Substitutions in a minibinder against a DinB family protein

The target was a DinB family protein from Bacteroidota.

Target sequence: MKQLTTPIASLLSQILQLLEQLTDKEYSNKIALLSDATIGQHIRHIIEFYLELNTGYASGIINYDKRKRDHSIEVDRTCAINKLQQLIAELEKENISLILETDYSTIDSTAELIKTDYMRELAYNLEHTVHHMALIRVGIYMFNRLELPKDFGVAISTIKYRSTCAQ

Starting binder sequence: MTFEEALDKLVKAVREDTGAQEAFKEFADYVEEQGIKASEAFDLFLQLVTEAGIPKENEEVLKDAVKLYTDSLGL

Computed backbone of the complex, before any changes:
Amino acid sequence: MKQLTTPIASLLSQILQLLEQLTDKEYSNKIALLSDATIGQHIRHIIEFYLELNTGYASGIINYDKRKRDHSIEVDRTCAINKLQQLIAELEKENISLILETDYSTIDSTAELIKTDYMRELAYNLEHTVHHMALIRVGIYMFNRLELPKDFGVAISTIKYRSTCAQ
Amino acid sequence: MTFEEALDKLVKAVREDTGAQEAFKEFADYVEEQGIKASEAFDLFLQLVTEAGIPKENEEVLKDAVKLYTDSLGL
């Protein structure tokens, strides 16, 4: 469990530190390099995926396409901060079997049901977080006001491997 | 040529404002030719250039890299 929850908590804490440094205008500004997406939209996407995992942990079923949408997360930095703090506090859970429901069928519109577990969904959400943080890094670069840690958006174990290889 | 050498060549071209678009095309072709995972290749490129900065006139390469990155992930 800690091999996944430690790097996830690290990434979410990096986002918290970023949010404390951003203005509300910066959080909601459209960024041309990101196809007019905002930092807030990427943060909302990260947060809502973890929220769906938490809801699915209780019910036994996860569907990221049917996750609850809450636009306040993408425009209200304080809302995002509070959600992230709650998510970090709730990361460590017993690994249980879950069902991932997807709307992937192209033939008869029936949902696909995939056996998974909490740890596998944490691993998926770790990569999902990293992917959005890579785009957030580009957005922050365009503000030309903030300096991010060099390892922003990279999992601790991955950073060490890439640094050793990339000399 | 190794991946690290190809990446360093691109990063240098972008930072020095010398043939950045051509170097980016060559890197993208190399990544495809070698079967390297595009999301990993362009994530690492984006990390390196946003850490050190690039001349403003070369920021179009960032847009191209972001597009290839997001397309590879379905984002």
């Amino acid at each position: 469990m800690k091999q996944l929850t430690t790097p996830i908590a690290s990434l979410l804490s990096q986002i918290l530190q970023l949010l404390e440094q951003l203005t509300d205008k910066e959080y909601s500004n459209k960024i041309a390099l990101l196809s007019d997406a905002t930092i807030g939209q990427h943060i909302r996407h990260i947060i809502e995926f973890y929220l769906e995992l938490n809801t699915g942990y209780a019910s036994g079923i996860i569907n990221y396409d049917k996750r609850k949408r809450d636009h306040s997360i993408e425009v209200d930095r304080t809302c995002a901060i509070n959600k992230l703090q709650q998510l970090i506090a709730e990361l460590e859970k017993e690994n249980i079997s879950l069902i991932l429901e997807t709307d992937y069928s192209t033939i008869d519109s029936t949902a696909e049901l995939i056996k998974t577990d909490y740890m596998r969904e944490l691993a998926y959400n770790l990569e999902h977080t990293v992917h959005h943080m890579a785009l957030i890094r580009v957005g922050i670069y365009m503000f030309n006001r903030l300096e991010l840690p060099k390892d922003f958006g990279v999992a601790i174990s991955t950073i060490k491997y890439r640094s050793t290889c990339a000399q | 040529m190794t991946f690290e050498e190809a990446l360093d060549k691109l990063v240098k071209a972008v930072r020095e404002d010398t043939g950045a678009q051509e170097a980016f095309k060559e890197f993208a072709d190399y990544v495809e030719e070698q079967g390297i995972k595009a999301s990993e290749a362009f994530d690492l490129f984006l990390q390196l250039v946003t850490e050190a900065g690039i001349p403003k006139e070369n920021e179009e390469v960032l847009k191209d890299a972001v597009k290839l990155y997001t397309d590879s992930l379905g984002l």

All structures and effects on binding were computed, not measured, and may be mistaken.

The first mutant combined p.Glu40Gln and p.Thr50Phe in binder helix 3. Glu40 had no stable target contact, whereas Thr50 lay against target Arg137 and Tyr141. Predicted affinity worsened greatly. The complex could not be modelled reliably; a phenyl ring may be too bulky at position 50, although neither substitution was tested alone.

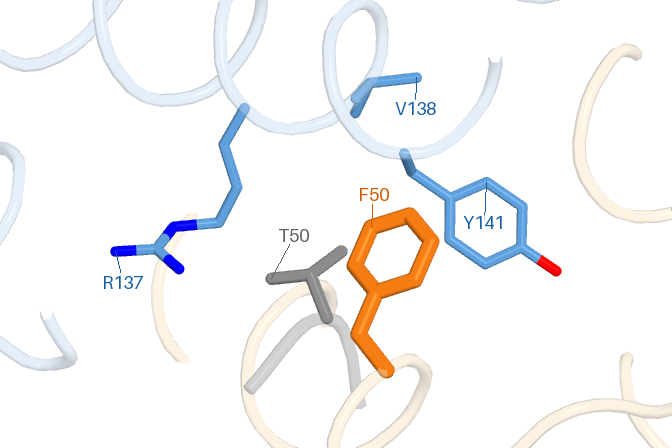
Binder p.Thr50Phe beside target Arg137, Val138 and Tyr141, with the old side chain gray, the new one orange and target residues blue. These views use one predicted model apiece and draw its polar contacts as dashes; the text counts only contacts that most of the models share.

The substitution p.Asp43Ile replaced a helix 3 residue that formed a salt bridge with target Arg162. Against the starting sequence, this mutant won on predicted affinity and became the working design. Ile43 rested on target Ala134, and binder Tyr69 gained a hydrogen bond to target His131. Covering a small nonpolar residue was probably worth more than the ion pair.

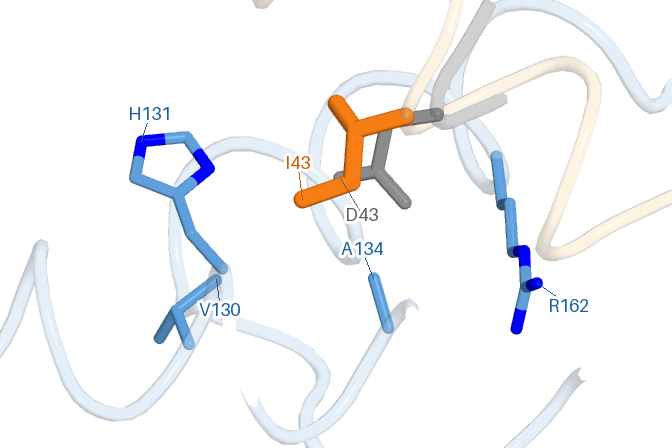
Binder p.Asp43Ile with target Val130, His131, Ala134 and Arg162.

In helix 1, p.Asp8Ile altered a residue that only grazed target Tyr161. The mutant was predicted to bind about as well as the working design and was not retained. Ile8 merely brushed target Cys165, suggesting a position too peripheral for added hydrophobicity to help.

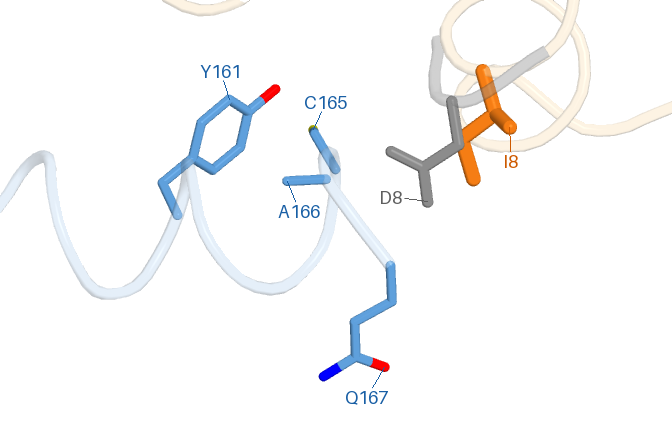
Binder p.Asp8Ile near target Tyr161 and Cys165.

Next, p.Leu44Ile and p.Glu51Asn were paired in helix 3. Leu44 contacted target Thr158 and Tyr161, and Glu51 formed a salt bridge with target Arg162. According to the model, the pair increased binding, and both were carried forward. Ile44 kept only the Tyr161 contact. Asn51 lay against target Lys150 and hydrogen-bonded to its backbone and to target Arg137, offering a possible explanation for the joint gain.

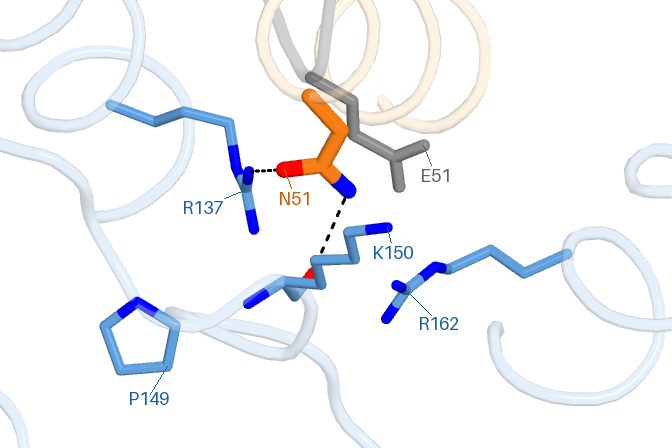
Binder p.Glu51Asn with target Arg137, Lys150 and Arg162.

The reversion p.Asn51Glu changed that link to target Arg137 and Lys150 while keeping binder Ile44. Modelled binding was weaker than in the working design, so Asn51 stayed. Glu51 returned to target Arg162 and gave up both hydrogen bonds. The short amide probably suited this site because it can donate as well as accept hydrogen bonds, which a carboxylate cannot.

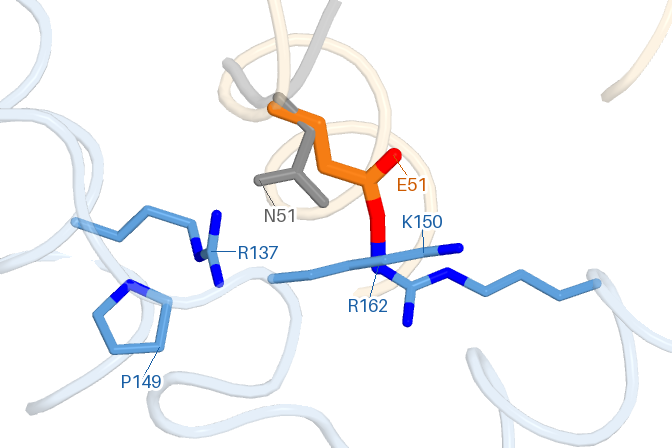
Binder p.Asn51Glu with target Arg137, Lys150 and Arg162.

Another helix 3 mutant carried p.Ile43Asp and p.Leu46Phe, at residues touching target Ala134 and Val138, respectively. Relative to the working design, it was expected to bind far worse and was discarded. Phe46 still met Val138, but Asp43 only skimmed target Val130, His131 and Ala134. The earlier comparison at position 43 cast suspicion on the aspartate, though this pair alone could not assign the loss.

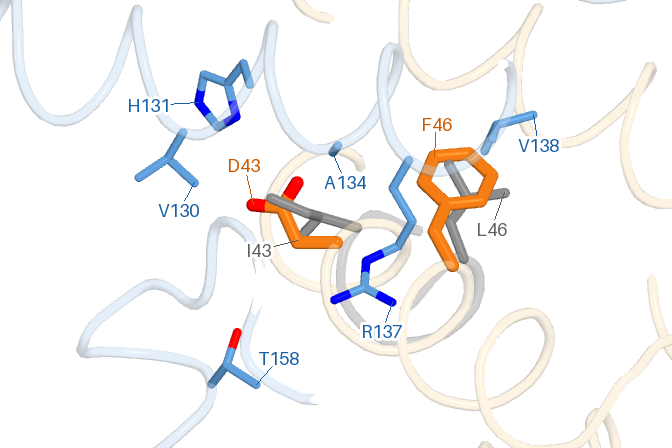
Binder p.Ile43Asp and p.Leu46Phe with target Val130, His131, Ala134 and Val138.

In helix 4, p.Glu59Lys reversed the charge of a residue lightly touching target Leu33, Tyr141 and Met142. Predicted affinity worsened, and Glu59 was kept. Lys59 settled against Met142, so the contacts did not explain the decline.

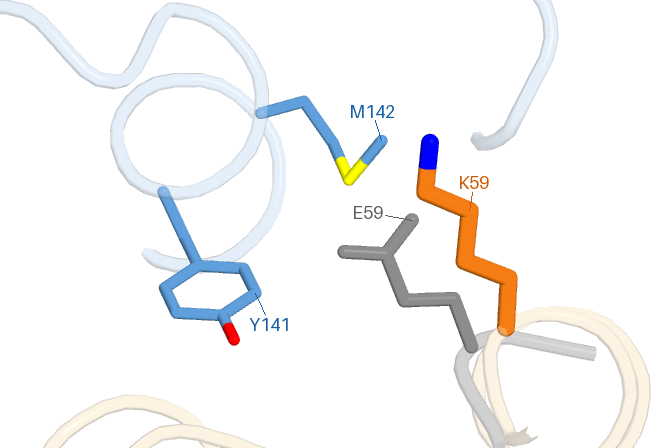
Binder p.Glu59Lys beside target Tyr141 and Met142.

The substitutions p.Gln47Glu and p.Gly53Pro affected a helix 3 residue lying against target Arg137 and a loop residue at the edge of target Tyr141. Against the working design, the mutant lost on computed affinity and was dropped. Glu47 added a salt bridge to target Arg162 and Pro53 remained marginal, while binder Asn51 lost its hold on target Lys150. Either the new charge or the stiffer loop could have displaced it.

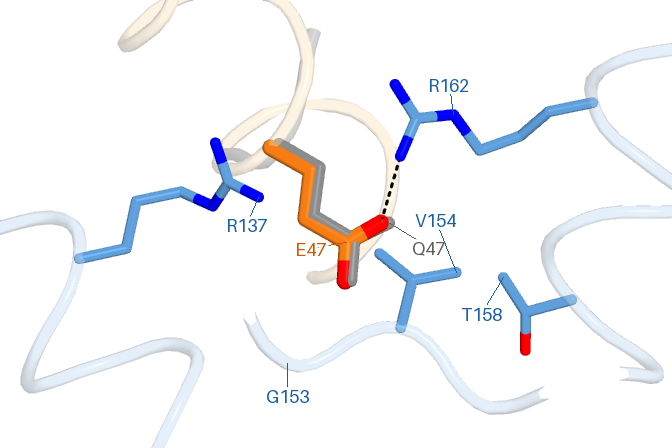
Binder p.Gln47Glu with target Arg137, Thr158 and Arg162.

Near the end of helix 4, p.Leu73Phe enlarged a side chain resting on target His131. The mutant was predicted to bind much worse than the working design and was set aside. Phe73 reached target His128 as well, but binder Tyr69 lost its hydrogen bond to the His131 backbone. The ring may have crowded this end of the interface.

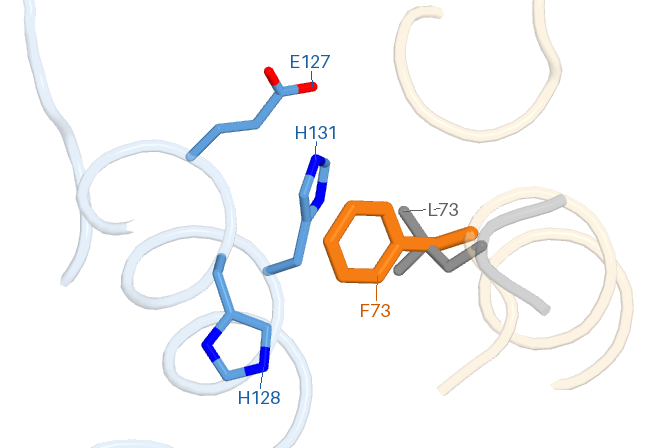
Binder p.Leu73Phe with target Glu127, His128 and His131.

A further mutant combined p.Phe3His in helix 1 with p.Leu46Asn in helix 3. Phe3 made no lasting target contact, while Leu46 sat on target Val138. According to the model, the pair sharply decreased binding, and neither was kept. No dependable binding arrangement emerged. Asparagine would be a poor partner for valine, but histidine might also have disturbed the binder's fold.

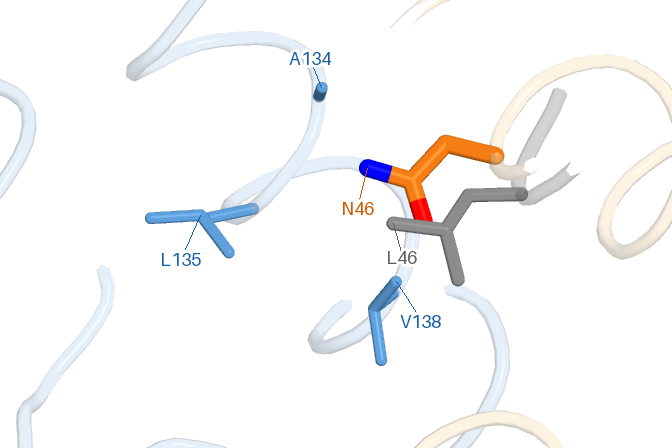
Binder p.Leu46Asn, overlaid on the earlier design's pose, with target Ala134, Leu135 and Val138.

The single substitution p.Phe3Asp changed the same helix 1 residue, which lay away from the target. Modelled binding was far weaker than in the working design, and Phe3 stayed. Asp3 also made no stable target contact, yet binder Ile43 left target Ala134 and binder Tyr69 lost its bond to the target His131 backbone. Phe3 may therefore support the fold that positions the binding helices.

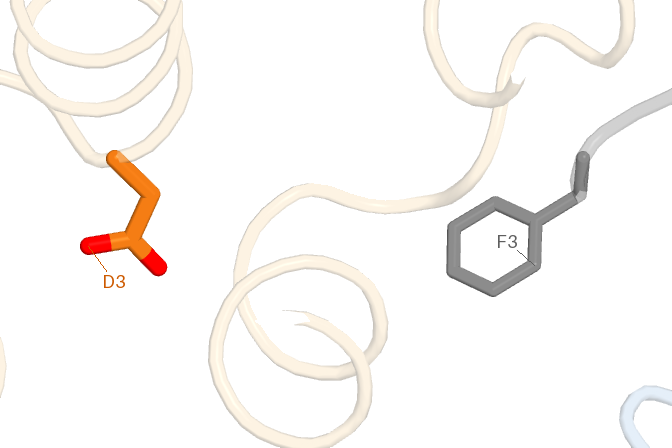
Binder p.Phe3Asp, with the old binder overlaid on the new pose and no target residue near enough to draw.

The pair p.Ile44Leu and p.Val66Ala altered a helix 3 contact with target Tyr161 and a helix 4 contact with target Val138. Relative to the working design, the mutant was expected to bind much worse and was not adopted. Leu44 regained target Thr158, but Ala66 scarcely reached target Leu33, Leu34 and Leu135. The binder shifted, and its Asn51 and Tyr69 lost their hydrogen bonds to the target backbone. Alanine may have underfilled this nonpolar patch, although its effect was not isolated.

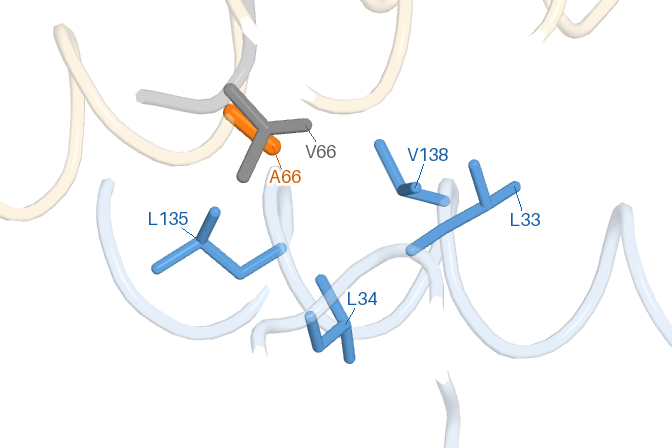
Binder p.Val66Ala with target Leu33, Leu34, Leu135 and Val138.

The substitutions p.Ile54Val and p.Leu62Met were made together. Loop residue Ile54 formed a backbone hydrogen bond to target Tyr141, and Leu62 in helix 4 contacted target Leu33 and Tyr141. Predicted affinity worsened substantially, and both were discarded. Val54 kept the bond and leaned on Tyr141, while Met62 exchanged Tyr141 for target Val138. These modest changes did not readily explain so large a loss.

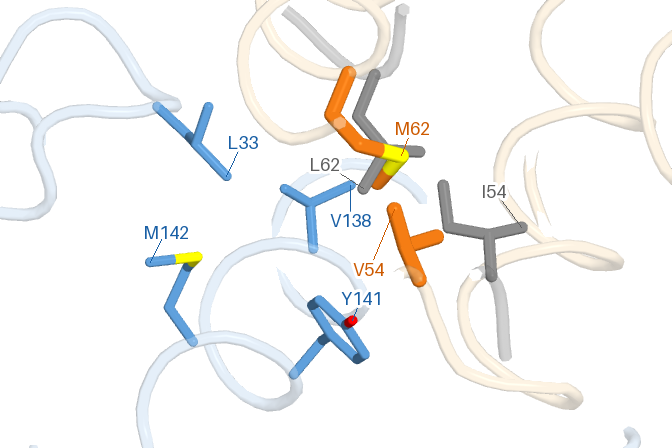
Binder p.Leu62Met and p.Ile54Val with target Leu33, Val138, Tyr141 and Met142.

With p.Leu62Lys, a charge replaced the leucine touching target Leu33 and Tyr141. Against the working design, the mutant lost heavily on predicted affinity, so Leu62 remained. The model could not place the binder with confidence, plausibly because burying an ammonium group among hydrophobic side chains is costly.

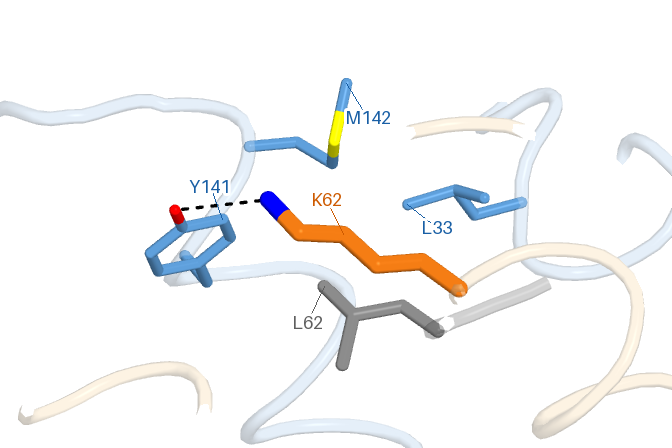
Binder p.Leu62Lys with target Leu33, Tyr141 and Met142.

The substitution p.Leu46Phe was then made alone, at the helix 3 contact with target Val138. The mutant was predicted to bind better than the working design and replaced it. Phe46 stayed on Val138, which binder Leu62 now also reached. Binder Thr50 left Val138 and hydrogen-bonded to target Arg137, and binder Leu75 met target His132. The ring probably filled the nonpolar site more completely, further implicating Asp43 in the earlier double mutant's decline.

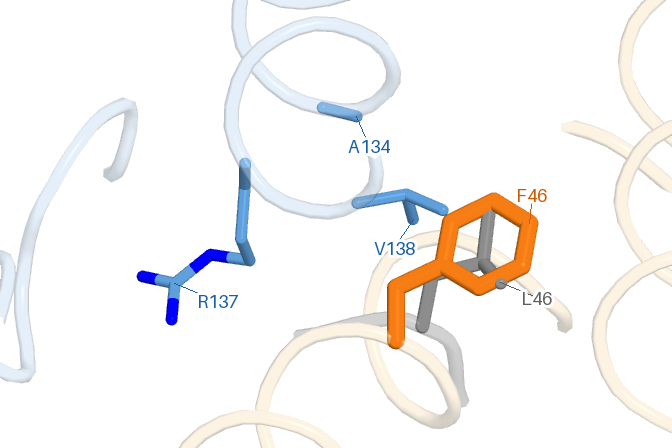
Binder p.Leu46Phe with target Ala134, Arg137 and Val138.

This last design was the best overall. It carried p.Asp43Ile, p.Leu44Ile, p.Leu46Phe and p.Glu51Asn, had a confidently modelled interface, and was predicted to bind far better than the starting sequence.

Final binder sequence: MTFEEALDKLVKAVREDTGAQEAFKEFADYVEEQGIKASEAFIIFFQLVTNAGIPKENEEVLKDAVKLYTDSLGL

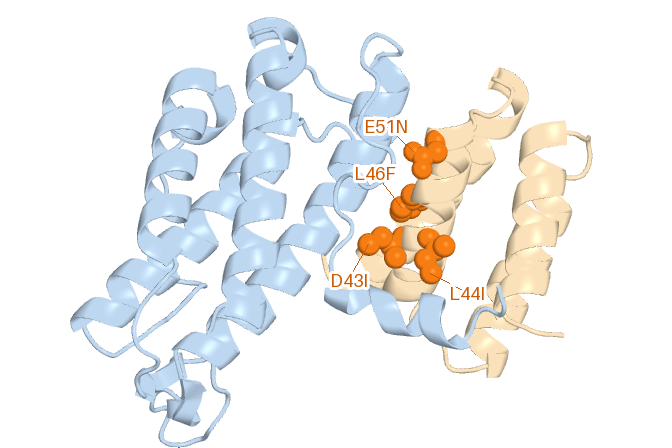
The final complex, with the target pale blue, the binder pale orange and side chains differing from the start as orange spheres.

Overall, the predictions favored a binder whose helices 3 and 4 covered the target's nonpolar surface and anchored its edges with hydrogen bonds. In helix 3, they favored isoleucine at 43 against target Ala134, phenylalanine at 46 against target Val138, and asparagine at 51 linking target Arg137 and Lys150. In helix 4, the preferred design kept medium-sized aliphatic residues: Leu62 and Val66 on the patch around target Leu33, Leu34 and Leu135, and Leu73 on target His131. Binder Tyr69, though never varied, lost its bond to the His131 backbone in several of the poorest mutants.

The predictions disfavored lysine at binder positions 59 and 62, phenylalanine at 73, and aspartate in place of Phe3 outside the interface. Enlarging binder Thr50 and shrinking binder Val66 were suspect, but were tested only alongside other substitutions. Acidic residues reaching for target Arg162, whether from position 43, 47 or 51, belonged each time to the design with weaker predicted binding.